Designing a minibinder against an archaeal dihydroneopterin aldolase/epimerase domain protein

The binder covers the exposed edge of a β-sheet, the face of that sheet, and a neighboring helix near the target's N-terminus. The target is an archaeal dihydroneopterin aldolase/epimerase domain-containing protein, and the binder is an 84-residue miniprotein. Every structure and outcome here reflects how a computer model sees the interface, and none comes from a laboratory measurement.

Target sequence: MLNLTTPHLISAISNIGSKEWSTIRLENSIKSIDVGAHDYEKGVEQPVRFDIEVMLNEAKKPKNDDLGEILDYEFLHDAVEKNISSRNSLLETIASNILVEILEPEKVIAVVVCITKLSPEGFDGAFGCTLVRLKPNFLT

Starting binder: SKEELIEKLKELLEELAESSDFDSEIVRNAMIIAVLIFALENDDDDSDGDLSFRVHWYRNDDGVTFKVYDSDGNKVTFKFKKKQ

This is the structural model for those sequences.
């Protein structure tokens, strides 16, 4: 049985591919934001959860703790904050803008951006949108 | 091989689908595995750009549903029922 503990799905998959990769994650980041396509959602903030997982190519690792070469969770947090400063109708718009920004470093080879509406009106549960981007040769 | 990777991913997905409780981590892991299976089964050797997928999903007391879309609008739906 594969042990799928946090922070791990992309790491587990990297073991299948026999590559040396690492991941960074922002998980359970909850923001109160104005989002949604329905008229009753406009101008009203609702709780939205962000979870982001990024896979980094570590085939050639730096030898020291140089902060200028390290991507970390603050990189992810800043991407979220930048892209929620104004209203959007669709979760996909927010997720797409975050994803484009996170893909800028060449080191990034896979990104998952998951956005969850935690208290959707009239729904018993949660729902959301996840965008996945895989750079070429990720699966090889 | 690609076929071996697909088979391994399907085994992992089946293990997650056996869960008695679908917490957020299990849902996210299952969703990513489902996307990877879809990507590998529909991979075109002539393709040379990024692979992009959009997942609309929901979770309730009965289980979880993922609707996976690729960049061309093709769709696959995965449903996992909560075990009793």
């Amino acid at each position: 049985m594969l042990n799928l503990t946090t922070p791990h799905l992309i790491s587990a998959i990297s073991n299948i591919g026999s590559k040396e990769w690492s991941t960074i994650r922002l998980e359970n980041s909850i923001k109160s934001i104005d989002v949604g396509a329905h008229d009753y959602e406009k101008g009203v903030e609702q709780p939205v959860r962000f979870d982001i997982e990024v896979m980094l190519n570590e085939a050639k690792k730096p030898k020291n703790d140089d902060l200028g070469e390290i991507l970390d969770y603050e990189f992810l947090h800043d991407a979220v904050e930048k892209n929620i400063s104004s209203r959007n109708s669709l979760l996909e718009t927010i997720a797409s803008n975050i994803l484009v920004e996170i893909l800028e470093p060449e080191k990034v080879i896979a990104v998952v951006v998951c956005i969850t509406k935690l208290s959707p009106e009239g729904f018993d549960g949660a729902f959301g949108c996840t965008l996945v981007r895989l750079k070429p040769n990720f699966l090889t | 091989s690609k076929e071996e990777l697909i088979e391994k991913l399907k085994e992992l997905l089946e293990e997650l689908a056996e869960s008695s409780d679908f917490d957020s981590e299990i849902v996210r892991n299952a969703m990513i595995i489902a996307v990877l299976i879809f990507a590998l089964e529909n991979d075109d050797d002539d393709s040379d750009g990024d692979l992009s997928f959009r997942v609309h999903w929901y979770r309730n007391d009965d289980g979880v549903t993922f609707k996976v879309y690729d960049s061309d609008g093709n769709k696959v739906t995965f449903k996992f029922k909560k075990k009793q």

At the start, the binder's first strand runs along the target's edge strand, making backbone hydrogen bonds from Ala126 to Leu134. Its second helix lies against target residues including Leu9, Ile13 and Val132. All changes are to the binder, and each variant is built on and compared with the baseline, the best design up to that point.

1. With I32V and F53Y, predicted binding is improved. The smaller Val32, in the binder's second helix, touches target Thr6 instead of Leu9 and Val112. On the strand, Tyr53 keeps the backbone bond to target Val132 but loses its side-chain contact there. Nearby, binder Asn29 gains a hydrogen bond to the backbone of target Leu4, and binder Arg28 reaches target Cys114. The helix may be settling into a better fit, though neither change can be credited alone. Both enter the baseline.

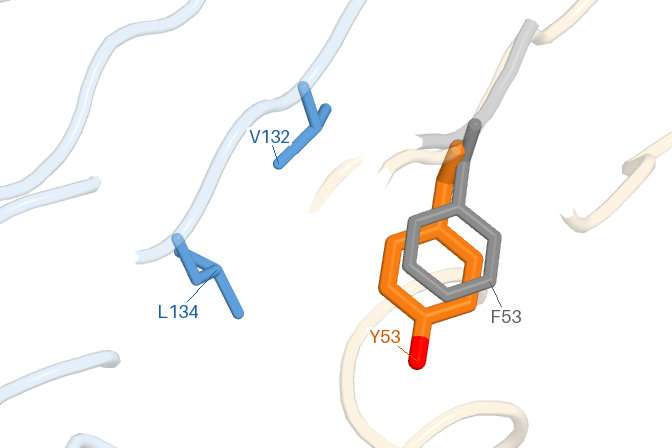
F53Y beside target Val132 and Leu134, with the old side chain in gray, the new one in orange and target residues in blue. Throughout, dashed lines are the polar contacts of just the one model drawn; only those that persist from model to model count as bonds in the text.

2. M31G and V55N make the modelled interaction much weaker. Glycine removes the second helix's contact with target Thr130 and is also a poor helix former. Asn55 keeps the strand's backbone bond to Thr130, but puts a polar amide where a sheet-favoring valine stood. Binder Arg28 and Trp57 both lose touch with target Cys114, suggesting a looser fit over the sheet.

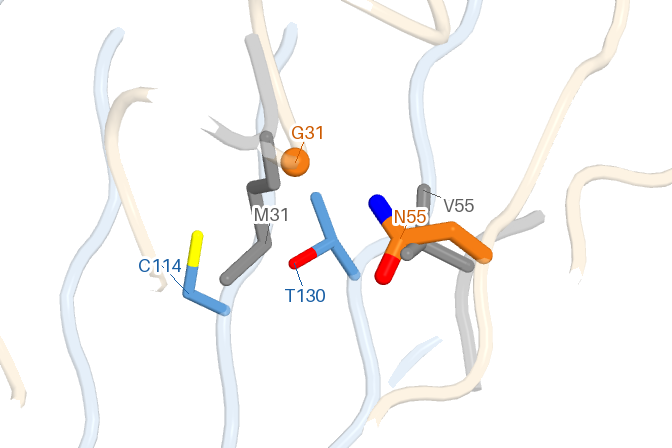
V55N and M31G with target Cys114 and Thr130.

3. E25D, V35I and W57F together are strongly disfavored by the calculation. Phe57 retains the tryptophan's contacts with target Cys114, Thr116 and Phe127 through Cys129, but has no ring NH to hydrogen-bond to Thr130. In the second helix, Asp25 gains a salt bridge to target Arg49 while approaching the like-charged Asp51, and Ile35 still meets target Val132. The lost hydrogen bond and the added bulk at 35 are both plausible costs.

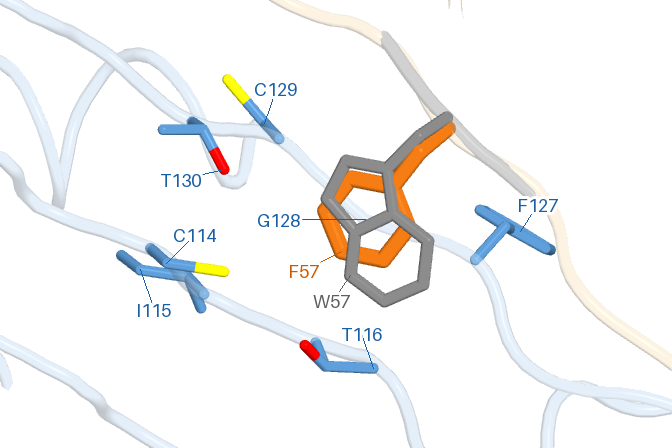
W57F among target Cys114, Thr116, Phe127 and Thr130.

4. The predicted effect of L5Y, S19F and V32N is strongly negative. Tyr5, in the first helix, only grazes target Ile13, which the leucine rested against. Asn32 similarly slips from target Thr6, and loop position 19 has no lasting contact before or after. Larger or more polar side chains probably fit poorly against this largely nonpolar target helix.

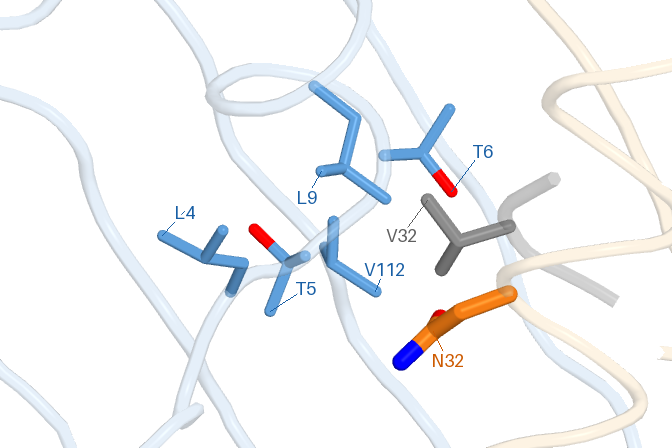
V32N near target Thr6, Leu9 and Val112.

5. L51E with H56Q is expected to reduce affinity sharply. The model cannot place this binder reliably, so only the old contacts offer clues. On the binder's strand, Leu51 makes a backbone bond to target Leu134 and touches Leu139, while His56 hydrogen-bonds to target Glu92 and touches Cys129. Either a carboxylate beside those leucines or the loss of the histidine ring could be responsible.

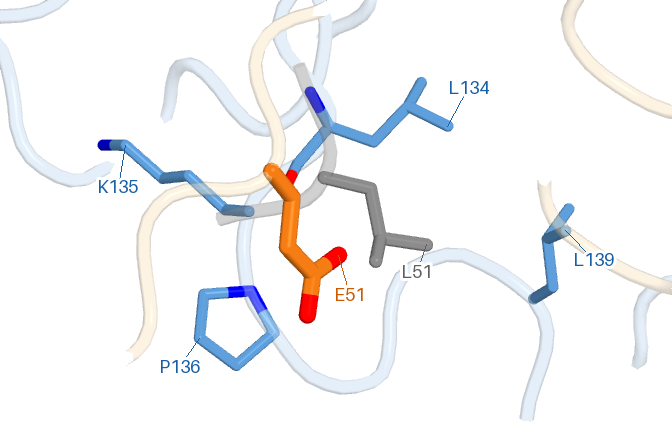
L51E beside target Leu134 and Leu139.

6. S52I and Y53L leave predicted binding greatly reduced. Ile52 still touches target Arg133 but lacks the hydroxyl that let serine hydrogen-bond to it. Leu53 preserves the backbone bond to target Val132. The strands therefore remain paired, and the cost may lie in the missing polar contact or the missing aromatic ring.

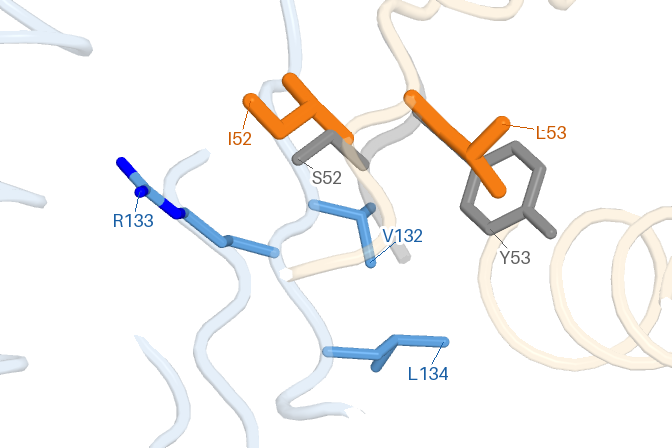
Y53L and S52I opposite target Val132, Arg133 and Leu134.

7. V35I and V55I each add a single carbon, and the modelled interaction gets much weaker. Ile35 keeps the contact with target Val132, while Ile55 keeps the backbone bond to target Thr130 and adds a side-chain contact. Farther away, binder Arg28 loses its salt bridge to target Asp51 and its contact with Cys114, and binder Leu12 leaves target Leu4. Extra bulk may be nudging the helices out of place.

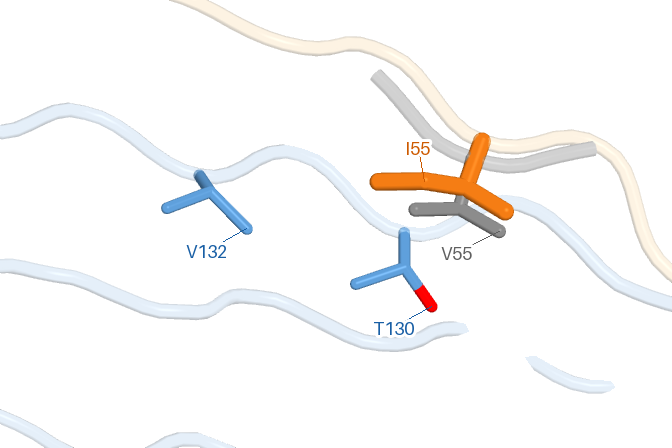
V55I with target Thr130 and Val132.

8. With L51K, R54K and V55I, predicted binding is essentially unchanged. Lys51 holds the backbone bond to target Leu134 but gives up Leu139. Lys54 stays against target Leu131 and gains a salt bridge to Glu92, and Ile55 again touches target Thr130. Gains and losses may cancel, and the baseline stays. Because isoleucine at 55 is tolerated here, suspicion for the previous result shifts toward V35I, though this does not isolate it.

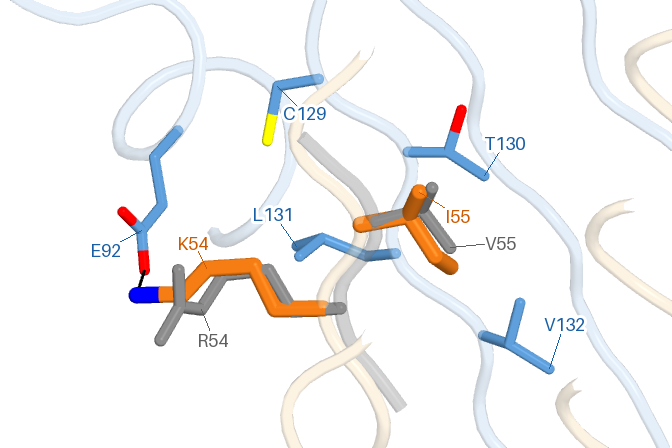
R54K and V55I with target Glu92, Thr130 and Leu131.

9. L12A and D50S are disfavored by the calculation. In the loop before the binder's strand, Asp50 forms a salt bridge with target Arg133 and lies against Lys135. Neutral serine only brushes this positively charged stretch. In the first helix, Ala12 loses the leucine's contact with target Leu4. Either loss could matter, and a new contact between binder Glu15 and target Met1 apparently does not compensate.

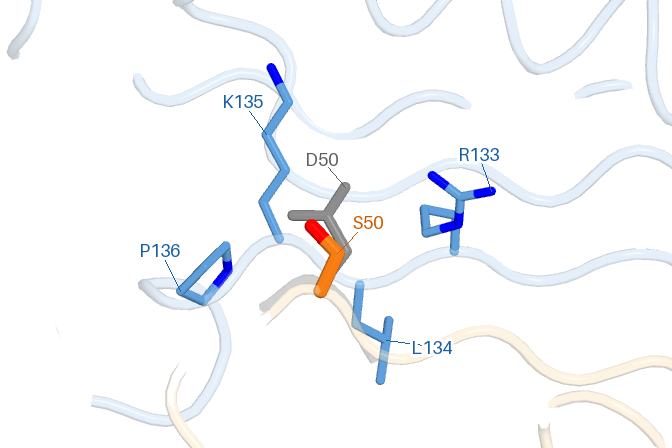
D50S near target Arg133 and Lys135.

10. Y53N, R54E and N60E, all on the binder's strand, have a strongly negative predicted effect. No dependable bound arrangement emerges. In the baseline, Tyr53 pairs with target Val132, Arg54 lies against target Leu131, and Asn60 skims the target loop containing Asp124. The new glutamates could be repelled by target Glu92 and Asp124, and asparagine suits a strand less well than tyrosine.

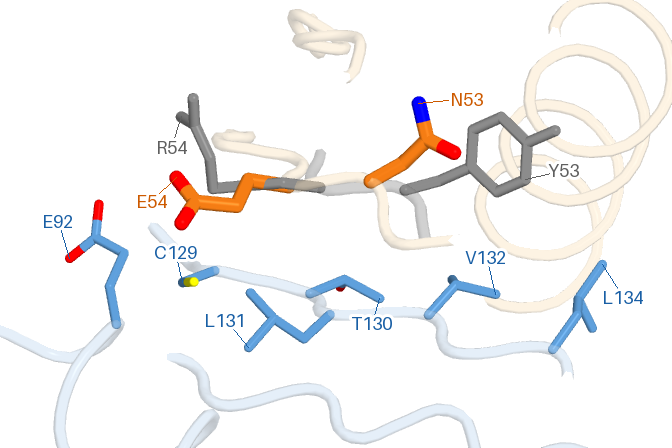
R54E and Y53N with target Glu92, Leu131 and Val132.

11. Predicted binding falls steeply with N29M and N60H, and the binder's position becomes uncertain. Methionine cannot reproduce the side-chain hydrogen bond from Asn29, in the second helix, to the backbone of target Leu4. Asn60 has only glancing contact with target Phe123 through Gly125, so the contacts say little about what histidine does there.

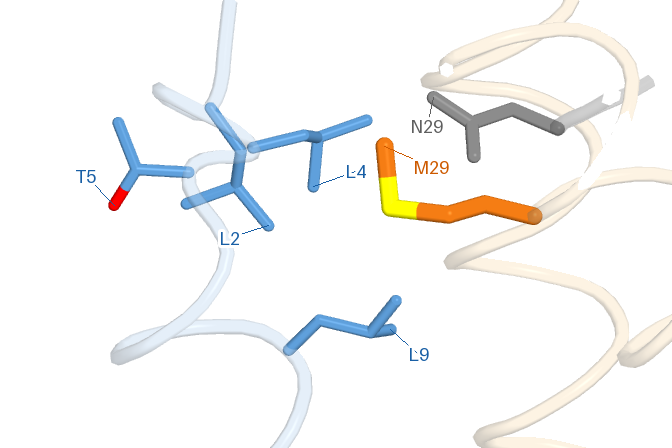
N29M near target Leu2, Leu4 and Thr5.

12. The calculation heavily disfavors V32N with V55H. It finds no trustworthy placement for the binder. The original valines sit against target Thr6 and opposite target Thr130, respectively. Both replacements are polar, and histidine is considerably larger. As in variants 2 and 4, polarity at these positions accompanies a large loss, although always alongside other changes.

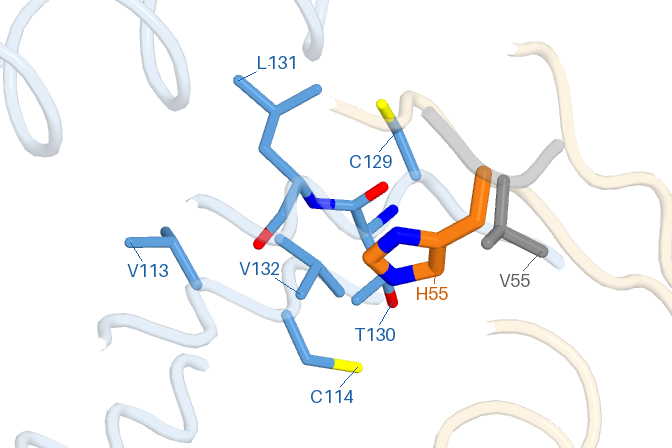
V55H, with the variant laid onto the earlier design's pose, near target Cys114, Thr130 and Val132.

13. L9F and L40M are expected to reduce affinity greatly. The complex is too uncertain to read new contacts. In the baseline, binder Leu9 in the first helix lightly touches target Leu9 and Ile13, and binder Leu40 in the second sits against target Ile13 and Leu139. Both replacements remain hydrophobic, so shape is the likelier problem, whether at the interface or between the binder's helices.

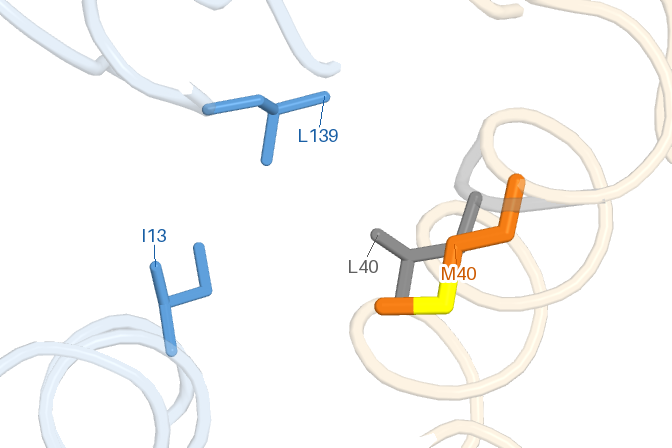
L40M with target Ile13 and Leu139.

14. The modelled interaction gets far weaker with E15L, M31F and Y58F. Again, the model settles on no reliable arrangement. Binder Glu15 has only marginal contact with target Leu2, Met31 rests on target Thr130, and Tyr58 lies against target Phe123 and Phe127. A rigid ring at 31 may crowd the sheet, but the loss of the tyrosine hydroxyl or the glutamate's charge could also contribute.

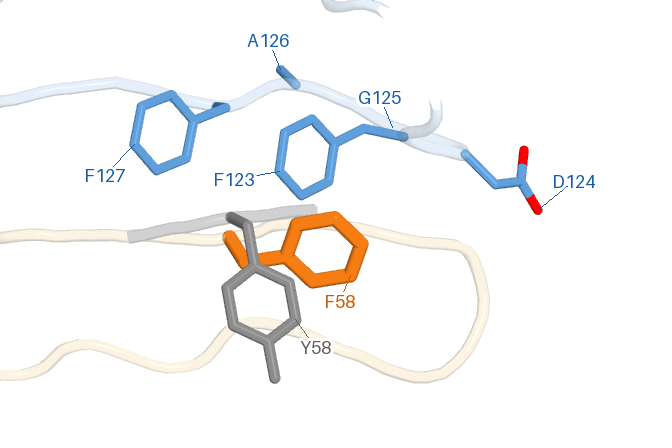
Y58F beside target Phe123 and Phe127.

15. For N29D, L36V and N60G, the predicted effect is large and negative. Asp29 loses the hydrogen bond to the backbone of target Leu4, perhaps because a carboxylate cannot donate one as an amide can. The shorter Val36, in the same helix, keeps target Ile13 but no longer reaches Leu9. Gly60 loses its faint contact with the target loop. Binder Leu5 and Leu12 also lose their contacts, suggesting that both helices sit less snugly.

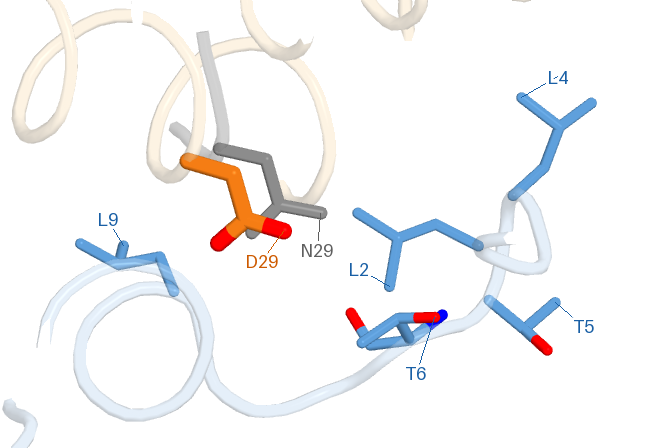
N29D near target Leu4, Thr5 and Thr6.

16. E25A, R28I and S47Y are favored by the calculation. In the second helix, Arg28 makes salt bridges with target Asp51 and Glu53, but also lies close to target Arg25 and Arg49. Ile28 gives up both the attraction and the repulsion while staying against Asp51 and Cys114, and binder Val55 regains side-chain contact with target Thr130. An uncharged residue may suit this patch of mixed charge better. Binder positions 25 and 47 have no persistent target contact before or after, but their contribution cannot be excluded. All three changes join the baseline.

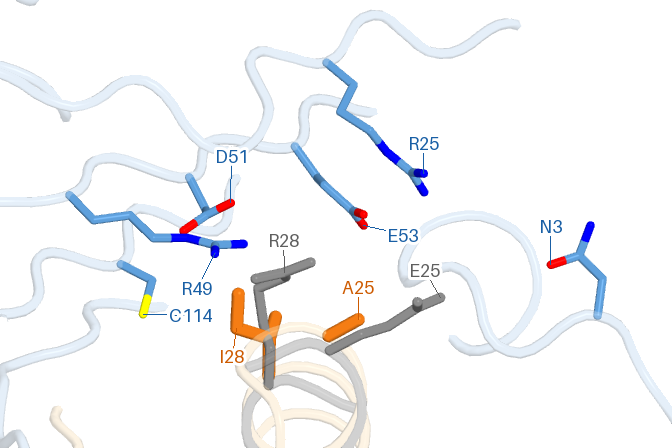
R28I and E25A with target Arg25, Arg49, Asp51, Glu53 and Cys114.

17. With L12Q and I33A, predicted binding is reduced. Gln12 trades a faint contact with target Leu9 for contacts with Met1 and Leu2, including a hydrogen bond to the Leu2 backbone. Ala33 loses the second helix's isoleucine contact with target Leu9, and binder Leu5 leaves target Ile13. A bond to a probably flexible chain end may be poor compensation for lost hydrophobic packing.

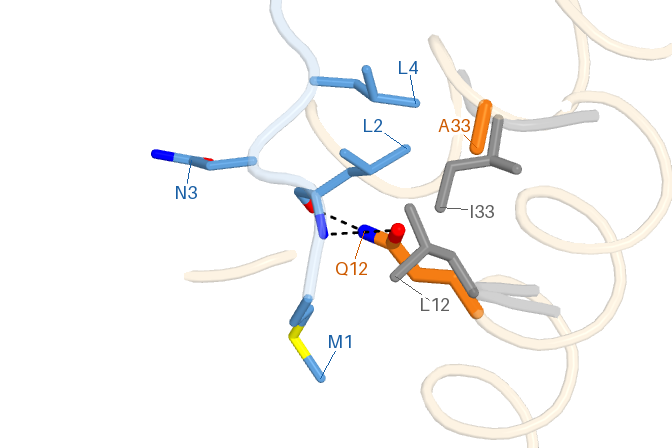
L12Q and I33A, with the old binder laid onto the new pose, near target Met1 through Leu4.

The best design overall is variant 16, which carries E25A, R28I, I32V, S47Y and F53Y. Its interface is confidently modelled, and its predicted binding is improved over the start.

Final binder: SKEELIEKLKELLEELAESSDFDSAIVINAMVIAVLIFALENDDDDYDGDLSYRVHWYRNDDGVTFKVYDSDGNKVTFKFKKKQ

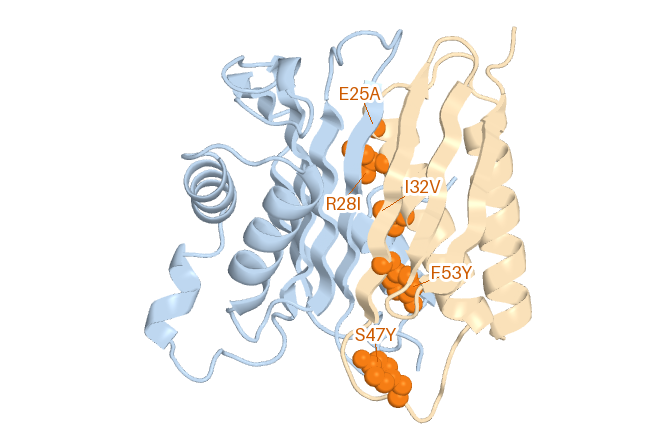
The whole final complex, with the target in pale blue, the binder in pale orange and side chains that differ from the start as orange spheres.

The predictions favor a binder that extends the target's sheet, with positions 51, 53, 55, 57 and 59 making backbone bonds to target Leu134, Val132, Thr130, Gly128 and Ala126. Along this stretch, the favored design places Asp50 and Ser52 against target Arg133, an aromatic residue at 53, a positive one at 54, a compact nonpolar one at 55, and His56 by target Glu92. Trp57 supplies broad packing and a hydrogen bond to target Thr130, while Tyr58 meets target Phe123 and Phe127.

In the second helix, the calculations prefer closely fitted nonpolar side chains: Ile28 by target Cys114, Met31 by Thr130, valines at 32 and 35, and Ile33, Leu36 and Leu40 across target Leu9 and Ile13. Binder Asn29 adds an amide for the target Leu4 backbone, and leucines at 5 and 12 are favored in the first helix.

The predictions argue against polar residues at binder positions 32 and 55, extra bulk at 35, shorter side chains at 33 and 36, and new negative charges along the strand. Since every variant combines changes, these preferences are inferred from patterns and are not established for any single residue.